Target, a stress-response A/B barrel domain-containing protein from Gammaproteobacteria (residues unprefixed): MIKRISMWKLNDKSDAEEMKRALLSMKGQVACLLEIEVGINVSTHQSAYDVVFIGSFADDQALLEFESDEFHKGVGNTISKLRDHRVVIEYAC

Starting antibody Fv (heavy chain H:, light chain L:, each numbered sequentially): VH: EVQLVESGGGLVQPGGSLRLSCAASGYTFTYYKIHWVRQAPGKGLEWIGGIDAYDDFEIFSPKFKGRFTISADTSKNTAYLQMNSLRAEDTAVYYCARKKPDIGFAYWGQGTLVTVSS VL: DIQMTQSPSSLSASVGDRVTITCRASSSSERSYFHWYQQKPGKAPKLLIYSASNLQSGVPSRFSGSRSGTDFTLTISSLQPEDFATYYCQQDNYKSLTFTFGQGTKVEIK

Backbone model:
């Protein structure tokens, strides 16, 4: 199993709910995405990001399927409009 | 350190085409958008557009939409500005630039000169 | 589509002078950040002030920025020899995803 954690800083922090809704819309629509959690930052820490995505995938093949999935690509366009900056980690578990 | 290096500038005839490159280093290329900004001789700065290389999402100033396209190659950490149907008024130094998170354009290349003349 | 109008287009000043540059946005927008850049001949622009009033790292404290409605002001409290340059304001409209620069203000030695 592989987990992907993505975090974004938004162009406009007030768009966090819109980004969360877009990310959660993948639940049940993207077969290779086994589990999904999306959070909005509550910290005042200067280093804090605005939105986090945590997704679970069976293996590297599932991640390749995720990258080409048309529903995910549509969500990705929405994320690109809203985000200023992005970071990601993927780890085996 | 973050570095952006433009290349591909030169002399081109009106009606011609040219592709500029912006080679990025010192950071993870898909984490940040790359933008193009130009400056005609003796004139001010003009934003052209940008790209999110993660999903090839382009955005343009309305002035340049249609004649210019922006692309990226994540295997080379390079963004491209394809310019078509070039005119004399497109003569400028072309910069690529990147934002610092929550801040403005903190990183710029040195620029590459494009001259459109007969 | 927002336009940024800077004034003056140029000014002459002496070392030690207080210099004020004004930028006006063509319309009020709650969905925009405003920045200031310095550019010296033959060099790329350098970010000075972000979000109207915040100093970028490494920028001397003699630079400051402020906002009143659609009017944005860059102030240099005591002009230094290295401050003779062209200054640009910029709007980052994060709703329309557009970036607009002012026409620039050239600061010259009197």
């Amino acid at each position: 199993m592989i987990k992907r954690i993505s975090m974004w800083k938004l162009n406009d922090k007030s768009d966090a709910e819109e980004m969360k809704r877009a990310l959660l819309s993948m639940k049940g629509q993207v077969a290779c995405l086994l589990e999904i959690e999306v959070g909005i930052n509550v910290s005042t820490h200067q280093s804090a990001y605005d939105v986090v995505f945590i997704g679970s995938f069976a293996d590297d093949q599932a991640l390749l399927e995720f990258e080409s999935d048309e529903f995910h690509k549509g969500v990705g366009n929405t994320i690109s409009k809203l985000r200023d900056h992005r970071v990601v980690i993927e780890y085996a578990c | 350190e973050v570095q952006l290096v433009e290349s591909g500038g030169g002399l081109v005839q009106p009606g011609g085409s040219l592709r500029l490159s912006c080679a990025a280093s010192g950071y993870t290329f898909t984490y940040y958008k790359i933008h193009w900004v130009r400056q005609a001789p003796g004139k001010g700065l003009e934003w052209i557009g940008g790209i999110d290389a993660y999903d090839d999402f382009e955005i343009f100033s309305p002035k340049f939409k249609g004649r210019f396209t922006i692309s990226a190659d994540t295997s080379k950490n390079t963004a491209y500005l394809q310019m078509n149907s070039l005119r004399a008024e497109d003569t400028a130094v072309y910069y690529c630039a990147r934002k610092k998170p929550d801040i403005g354009f903190a990183y710029w290349g040195q620029g590459t000169l494009v001259t459109v003349s007969s | 589509d927002i336009q940024m109008t800077q004034s003056p287009s140029s000014l002459s000043a002496s070392v030690g002078d207080r210099v004020t540059i004004t930028c006006r946005a063509s319309s009020s927008s709650e969905r925009s950040y405003f920045h200031w850049y310095q550019q010296k001949p033959g060099k790329a622009p350098k970010l000075l002030i972000y979000s109207a009033s915040n100093l970028q790292s490494g920028v001397p404290s003699r630079f400051s920025g402020s906002r009143s409605g659609t009017d944005f002001t860059l102030t240099i409290s005591s002009l230094q020899p290295e401050d003779f340059a062209t200054y640009y304001c910029q709007q980052d409209n994060y709703k329309s995803l557009t970036f607009t620069f002012g026409q620039g203000t050239k600061v010259e030695i009197k």

All structures and effects on binding described here were computed, not measured.

## Candidate 1: CDR-H3

With glutamate in place of H:Asp102, the predicted binding verdict was strongly unfavorable. The aspartate had formed salt bridges with Lys9 and Lys13 and a backbone hydrogen bond to Asp84, while lying near the like charges of Asp50 and Asp84. The candidate could not be placed reliably, so contacts did not explain the cost of a longer acid. The starting design remained the reference.

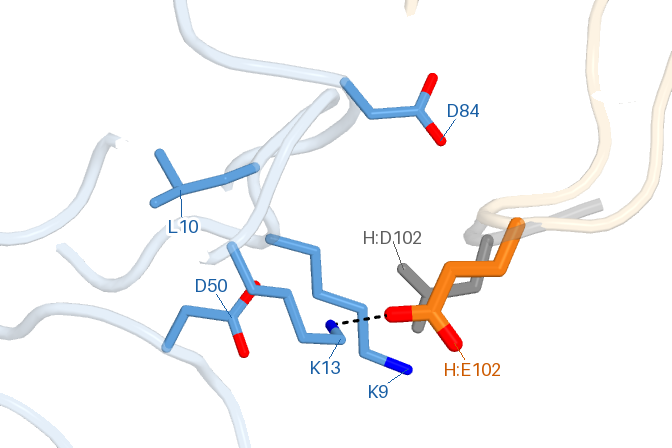
Glutamate in place of H:Asp102 near Lys9, Lys13, Asp50 and Asp84, with the old side chain gray, the new one orange and target residues blue. In every panel, a dashed line is a polar contact in that particular model; some don't hold up in repeat predictions, and the text doesn't count them.

## Candidate 2: CDR-H2, L1 and L3

The variant with glutamine in place of H:Asp55, serine in place of both L:Glu30 and L:Arg31, and phenylalanine in place of L:Tyr94 had improved predicted binding. H:Asp55 had hydrogen-bonded to Ser80. The longer, neutral glutamine lay along that helix against Gly76, Asn77 and Ser80, hydrogen-bonding to Asn77 and the Lys73 backbone.

This wider coverage may have offset losing the salt bridges from L:Arg31 to Asp12 and Asp15. Neither serine made steady contact, and L:Phe94 still rested against Asn11 and Asp12. All four substitutions entered the reference, their individual effects unresolved.

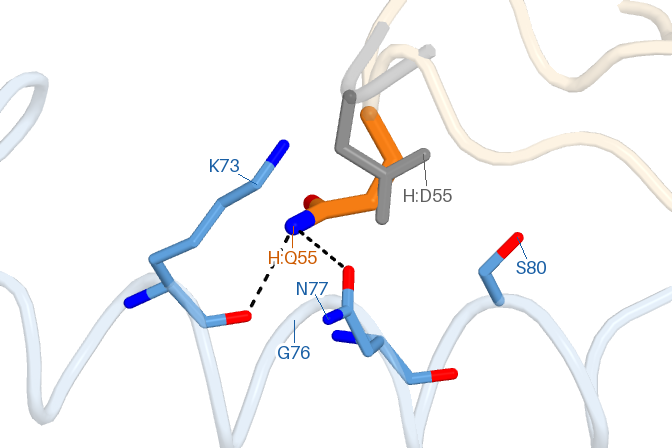
Glutamine in place of H:Asp55, with Lys73, Gly76, Asn77 and Ser80.

## Candidate 3: CDR-H1, H2 and L3

With isoleucine in place of H:Lys33, aspartate in place of H:Gln55, tyrosine in place of H:Phe57 and tyrosine in place of L:Phe94, the antibody was expected to bind far less avidly than the reference. No dependable complex emerged. H:Lys33 had hydrogen-bonded to the Ser80 and Arg83 backbones, which an isoleucine side chain cannot do. That was one possible cause, but H:Gln55 and H:Phe57 had also covered the helix around Asn77 and Ser80.

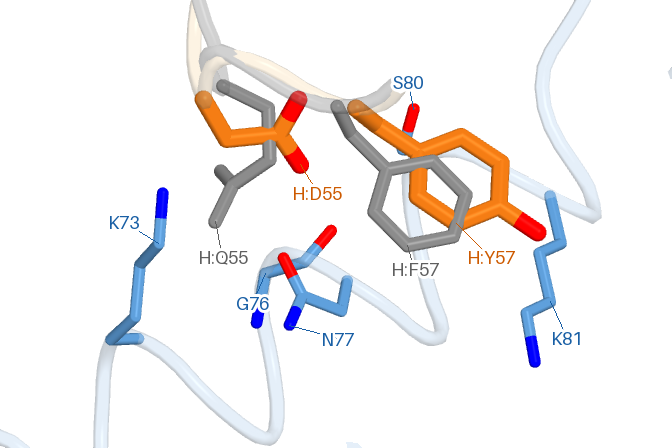
Aspartate in place of H:Gln55 and tyrosine in place of H:Phe57, overlaid on the reference pose near Lys73, Asn77, Ser80 and Lys81.

## Candidate 4: CDR-H1, H2 and H3

With tryptophan in place of H:Tyr32, threonine in place of H:Asp52, leucine in place of H:Pro101 and tyrosine in place of H:Asp102, predicted affinity went down. Tryptophan preserved the His85 contact, while leucine left His85 for Asn11 and Asp84. Removing the acids eliminated the salt bridges from H:Asp52 to Arg83 and from H:Asp102 to Lys13, plausibly weakening recognition of these basic residues.

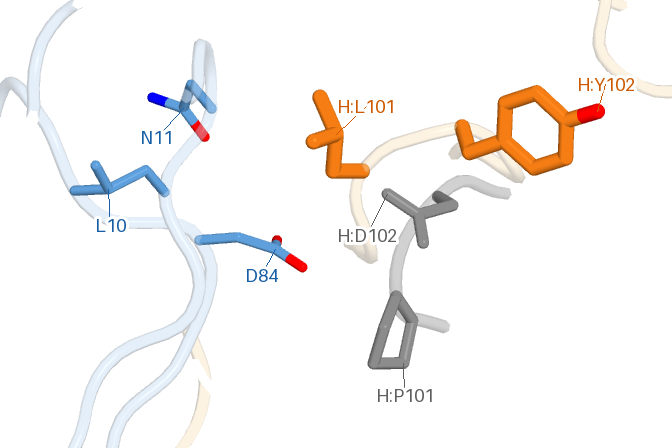
Leucine in place of H:Pro101 and tyrosine in place of H:Asp102 near Asn11 and Asp84, with the old binder overlaid on the new pose.

## Candidate 5: CDR-H3

For aspartate in place of H:Lys100 together with glutamate in place of H:Asp102, the computed verdict was favorable. The lysine had made no steady contact, and its replacement only grazed Asp84. H:Glu102 kept the Lys13 salt bridge and gave up both the backbone bond to Asp84 and the proximity to its charge, possibly easing repulsion. Both substitutions were retained. The contrast with candidate 1 suggested that glutamate depended on its surroundings, either H:Asp100 or the substitutions from candidate 2.

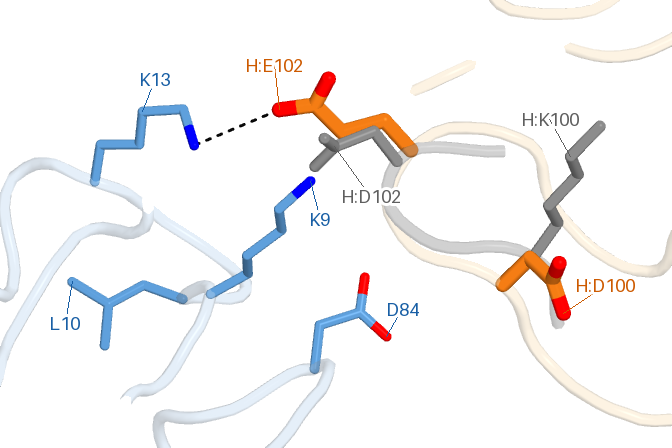
Aspartate in place of H:Lys100 and glutamate in place of H:Asp102, with Lys9, Lys13 and Asp84.

## Candidate 6: CDR-H3

The variant with tyrosine in place of H:Lys99 was severely impaired in predicted binding. The lysine had formed a salt bridge with Asp84, and without it the binding orientation was uncertain. This single substitution suggested that a bulky, neutral ring could not replace the flexible cation.

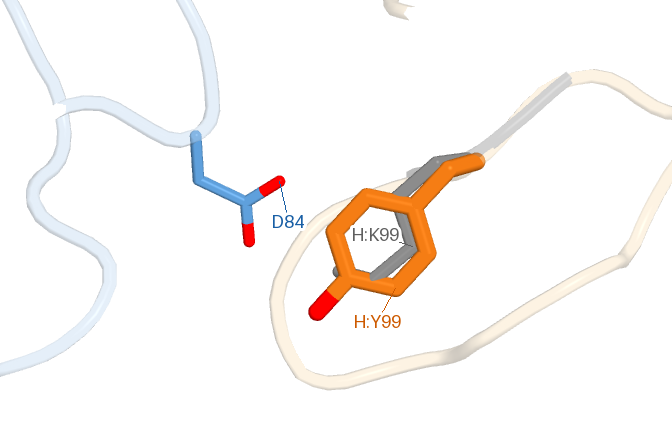
Tyrosine in place of H:Lys99, overlaid on the reference pose beside Asp84.

## Candidate 7: CDR-H2 and L3

With serine in place of H:Asp52 and histidine in place of L:Phe94, the antibody was expected to bind much less avidly than the reference. H:Asp52 had hydrogen-bonded to Ser80 and paired with Arg83, whereas serine merely brushed Arg83. Nearby, H:Tyr31 and H:Tyr54 also lost hydrogen bonds. Histidine preserved the Asn11 and Asp12 contacts and added a bond to the Asn11 backbone, making the missing acid the likelier cause.

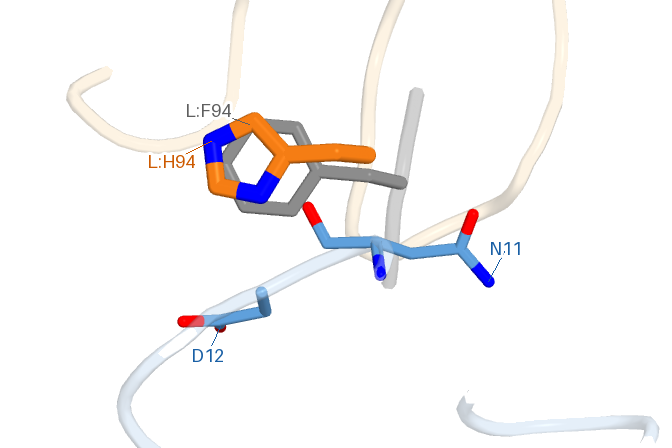
Histidine in place of L:Phe94, with Asn11 and Asp12.

## Candidate 8: CDR-H1, H2, H3 and L3

With tryptophan in place of H:Tyr32, isoleucine in place of both H:Tyr54 and H:Pro101, and methionine in place of L:Phe94, predicted affinity fell sharply. Tryptophan still met His85, but H:Ile54 lost the tyrosine's hydrogen bond and close fit to Arg86. H:Ile101 contacted Asp84 without reaching Lys9 or His85, and methionine kept only Asn11. The salt bridges of H:Lys99 and H:Glu102 also disappeared, suggesting that replacing the rigid proline may have disturbed the loop.

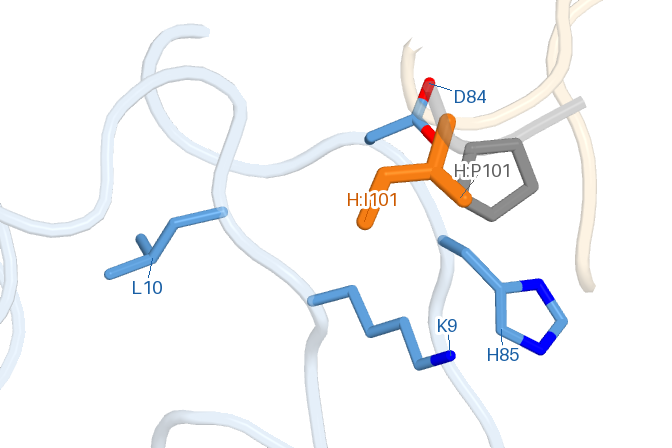
Isoleucine in place of H:Pro101, with Lys9, Asp84 and His85.

## Candidate 9: CDR-H2 and L3

For glutamate in place of H:Tyr54 and arginine in place of L:Lys95, the predicted verdict was unfavorable. Glutamate turned the Arg86 hydrogen bond into a salt bridge but lay near Glu67, where repulsion may have outweighed the gain. Arginine kept the lysine's salt bridges to Asp12 and Asp15, though it no longer nestled against Asp12.

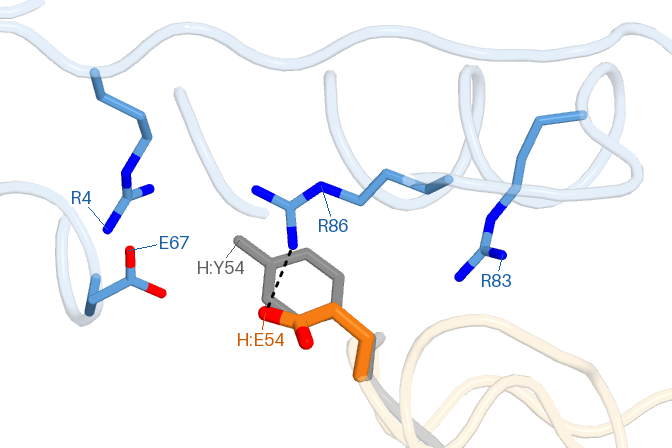
Glutamate in place of H:Tyr54, with Arg4, Glu67, Arg83 and Arg86.

## Candidate 10: CDR-H1 and H3

The variant with threonine in place of H:Tyr31 and serine in place of H:Lys99 was greatly impaired in modelled binding, and no credible arrangement was found. H:Tyr31 had lain along the strand from Arg86 to Val88, hydrogen-bonding through both backbone and side chain. Threonine was probably too short to cover this stretch, and serine could not form the Asp84 salt bridge. Either loss might have sufficed.

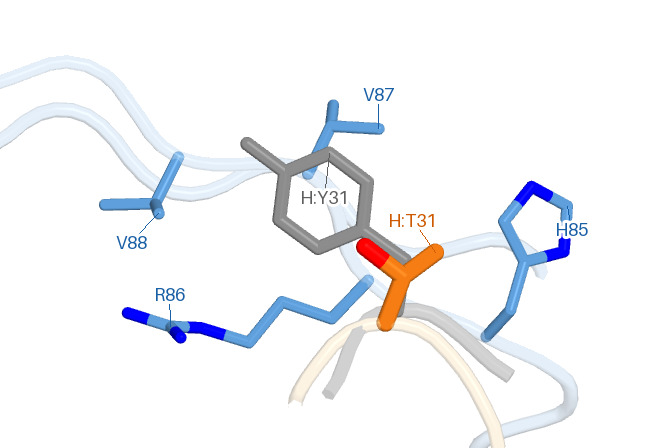
Threonine in place of H:Tyr31, with His85, Arg86, Val87 and Val88.

## Candidate 11: CDR-H3

With threonine in place of H:Ile103, the antibody was expected to bind more avidly than the reference. Neither residue contacted the target steadily. Elsewhere, L:Lys95 lost its salt bridges and H:Glu102 approached Asp50, so the contacts did not explain the gain. The smaller, polar side chain may have acted through the loop itself, and it was carried forward.

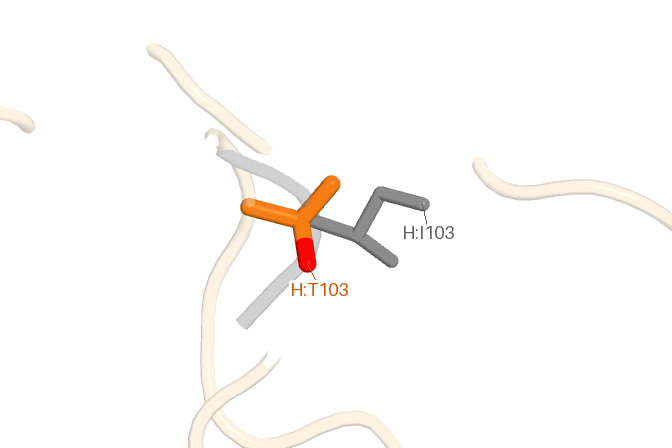
Threonine in place of H:Ile103, with no target residue close enough to be drawn.

## Candidate 12: CDR-H1 and H2

With threonine in place of both H:Tyr32 and H:Lys33, phenylalanine in place of H:Tyr54 and serine in place of H:Asp56, predicted affinity dropped steeply. The complex could not be modelled with confidence. The substitutions removed the ring against His85, the amine bonded to the Ser80 and Arg83 backbones, and the hydroxyl available to Arg4 and Arg86. H:Asp56 had only skimmed Lys73 and seemed the least likely cause.

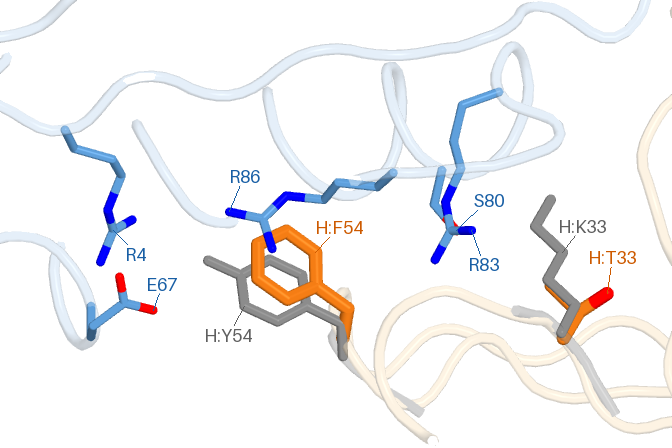
Phenylalanine in place of H:Tyr54 and threonine in place of H:Lys33, overlaid on the reference pose near Arg4, Ser80, Arg83 and Arg86.

## Candidate 13: CDR-H1 and L3

For asparagine in place of both H:Lys33 and L:Phe94, the computed verdict was strongly unfavorable. H:Asn33 hydrogen-bonded to Arg83 but lost the lysine's bonds to the Ser80 and Arg83 backbones. L:Asn94 moved from Asp12 to Asn11, bonding to its backbone as L:Tyr33 ceased to do so. Together with candidates 3 and 12, this suggested that the lysine's reach mattered, although it was never replaced alone.

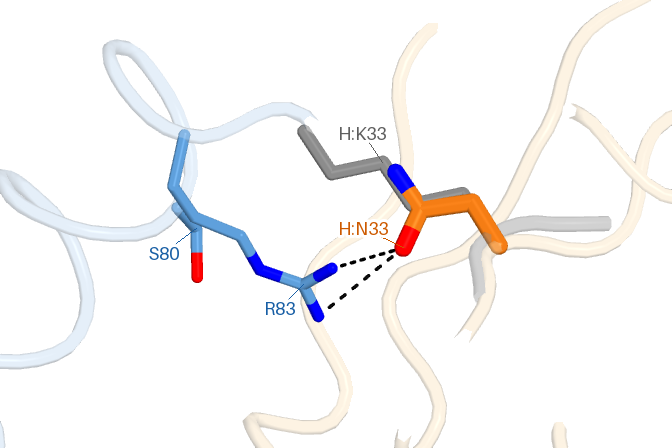
Asparagine in place of H:Lys33, with Ser80 and Arg83.

## Candidate 14: CDR-H2 and L3

The variant with arginine in place of H:Tyr54 and valine in place of L:Phe94 was essentially unchanged in predicted binding. Arginine stayed against Arg86 and gained a salt bridge with Glu67, perhaps balancing lost hydrogen bonds and repulsion from Arg4 and Arg86. Valine touched Asn11 as well as Asp12, suggesting that a ring was dispensable there. The reference was kept.

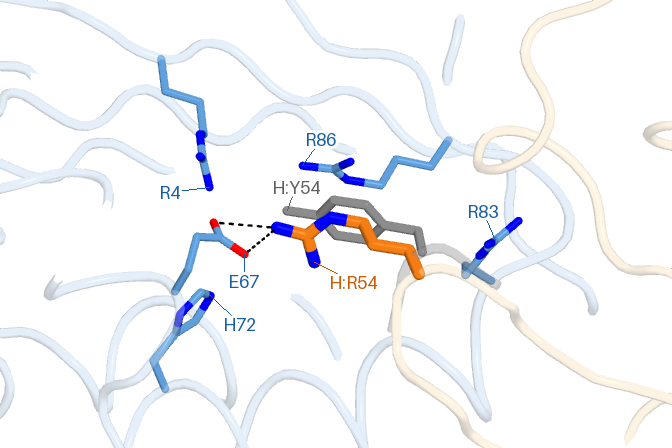
Arginine in place of H:Tyr54, with Arg4, Glu67, Arg83 and Arg86.

## Candidate 15: CDR-H2 and L3

With histidine in place of H:Tyr54 and tyrosine in place of L:Leu97, the antibody was expected to bind about as well as the reference. Histidine lost the Arg4 bond but kept the hydrogen bond and close fit to Arg86, while tyrosine rested against Lys81 as leucine had. These largely preserved contacts were consistent with the neutral result, and neither substitution was adopted.

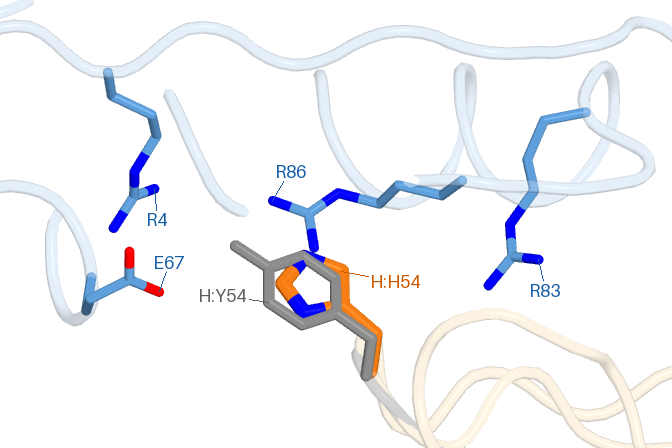
Histidine in place of H:Tyr54, with Arg4, Glu67, Arg83 and Arg86.

## Final design and target preferences

Candidate 11 was the best overall, with a confidently modelled interface and far better predicted binding than the starting design. It carried H:Gln55, H:Asp100, H:Glu102, H:Thr103, L:Ser30, L:Ser31 and L:Phe94.

Final sequence: VH: EVQLVESGGGLVQPGGSLRLSCAASGYTFTYYKIHWVRQAPGKGLEWIGGIDAYQDFEIFSPKFKGRFTISADTSKNTAYLQMNSLRAEDTAVYYCARKDPETGFAYWGQGTLVTVSS VL: DIQMTQSPSSLSASVGDRVTITCRASSSSSSSYFHWYQQKPGKAPKLLIYSASNLQSGVPSRFSGSRSGTDFTLTISSLQPEDFATYYCQQDNFKSLTFTFGQGTKVEIK

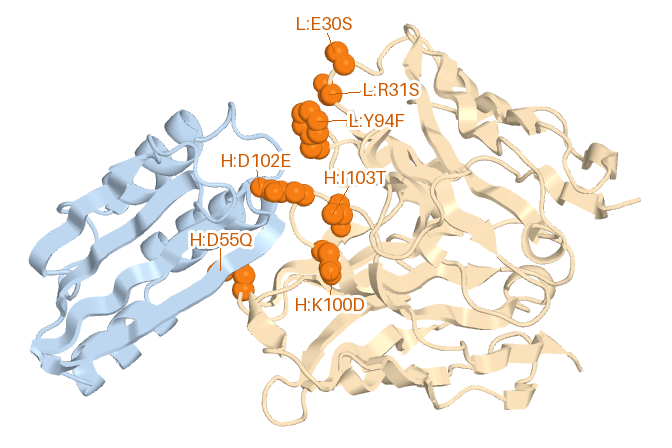
The final complex, with the target pale blue, the binder pale orange and side chains differing from the start shown as orange spheres.

The predictions favored an interface centered on the target's Ser80 to Val88 segment. H:Tyr31 lay along the strand, H:Tyr32 and H:Pro101 met His85, and H:Lys33 reached the Ser80 and Arg83 backbones. Complementary charges came from H:Asp52 at Arg83, H:Lys99 at Asp84 and H:Glu102 at Lys13, although glutamate was favored only in the company of other substitutions. The helix appeared to suit a neutral amide at H:55 beside the ring of H:Phe57.

There was more latitude at H:54, where tyrosine, histidine and arginine all lay against Arg86, and at L:94 and L:97, which accommodated alternative hydrophobic or aromatic residues. The predictions argued against replacing H:Lys99 and, on evidence from combined substitutions only, against shortening H:Tyr31 or H:Lys33, neutralizing H:52 or H:102, replacing H:Pro101, or placing an acid or isoleucine at H:54.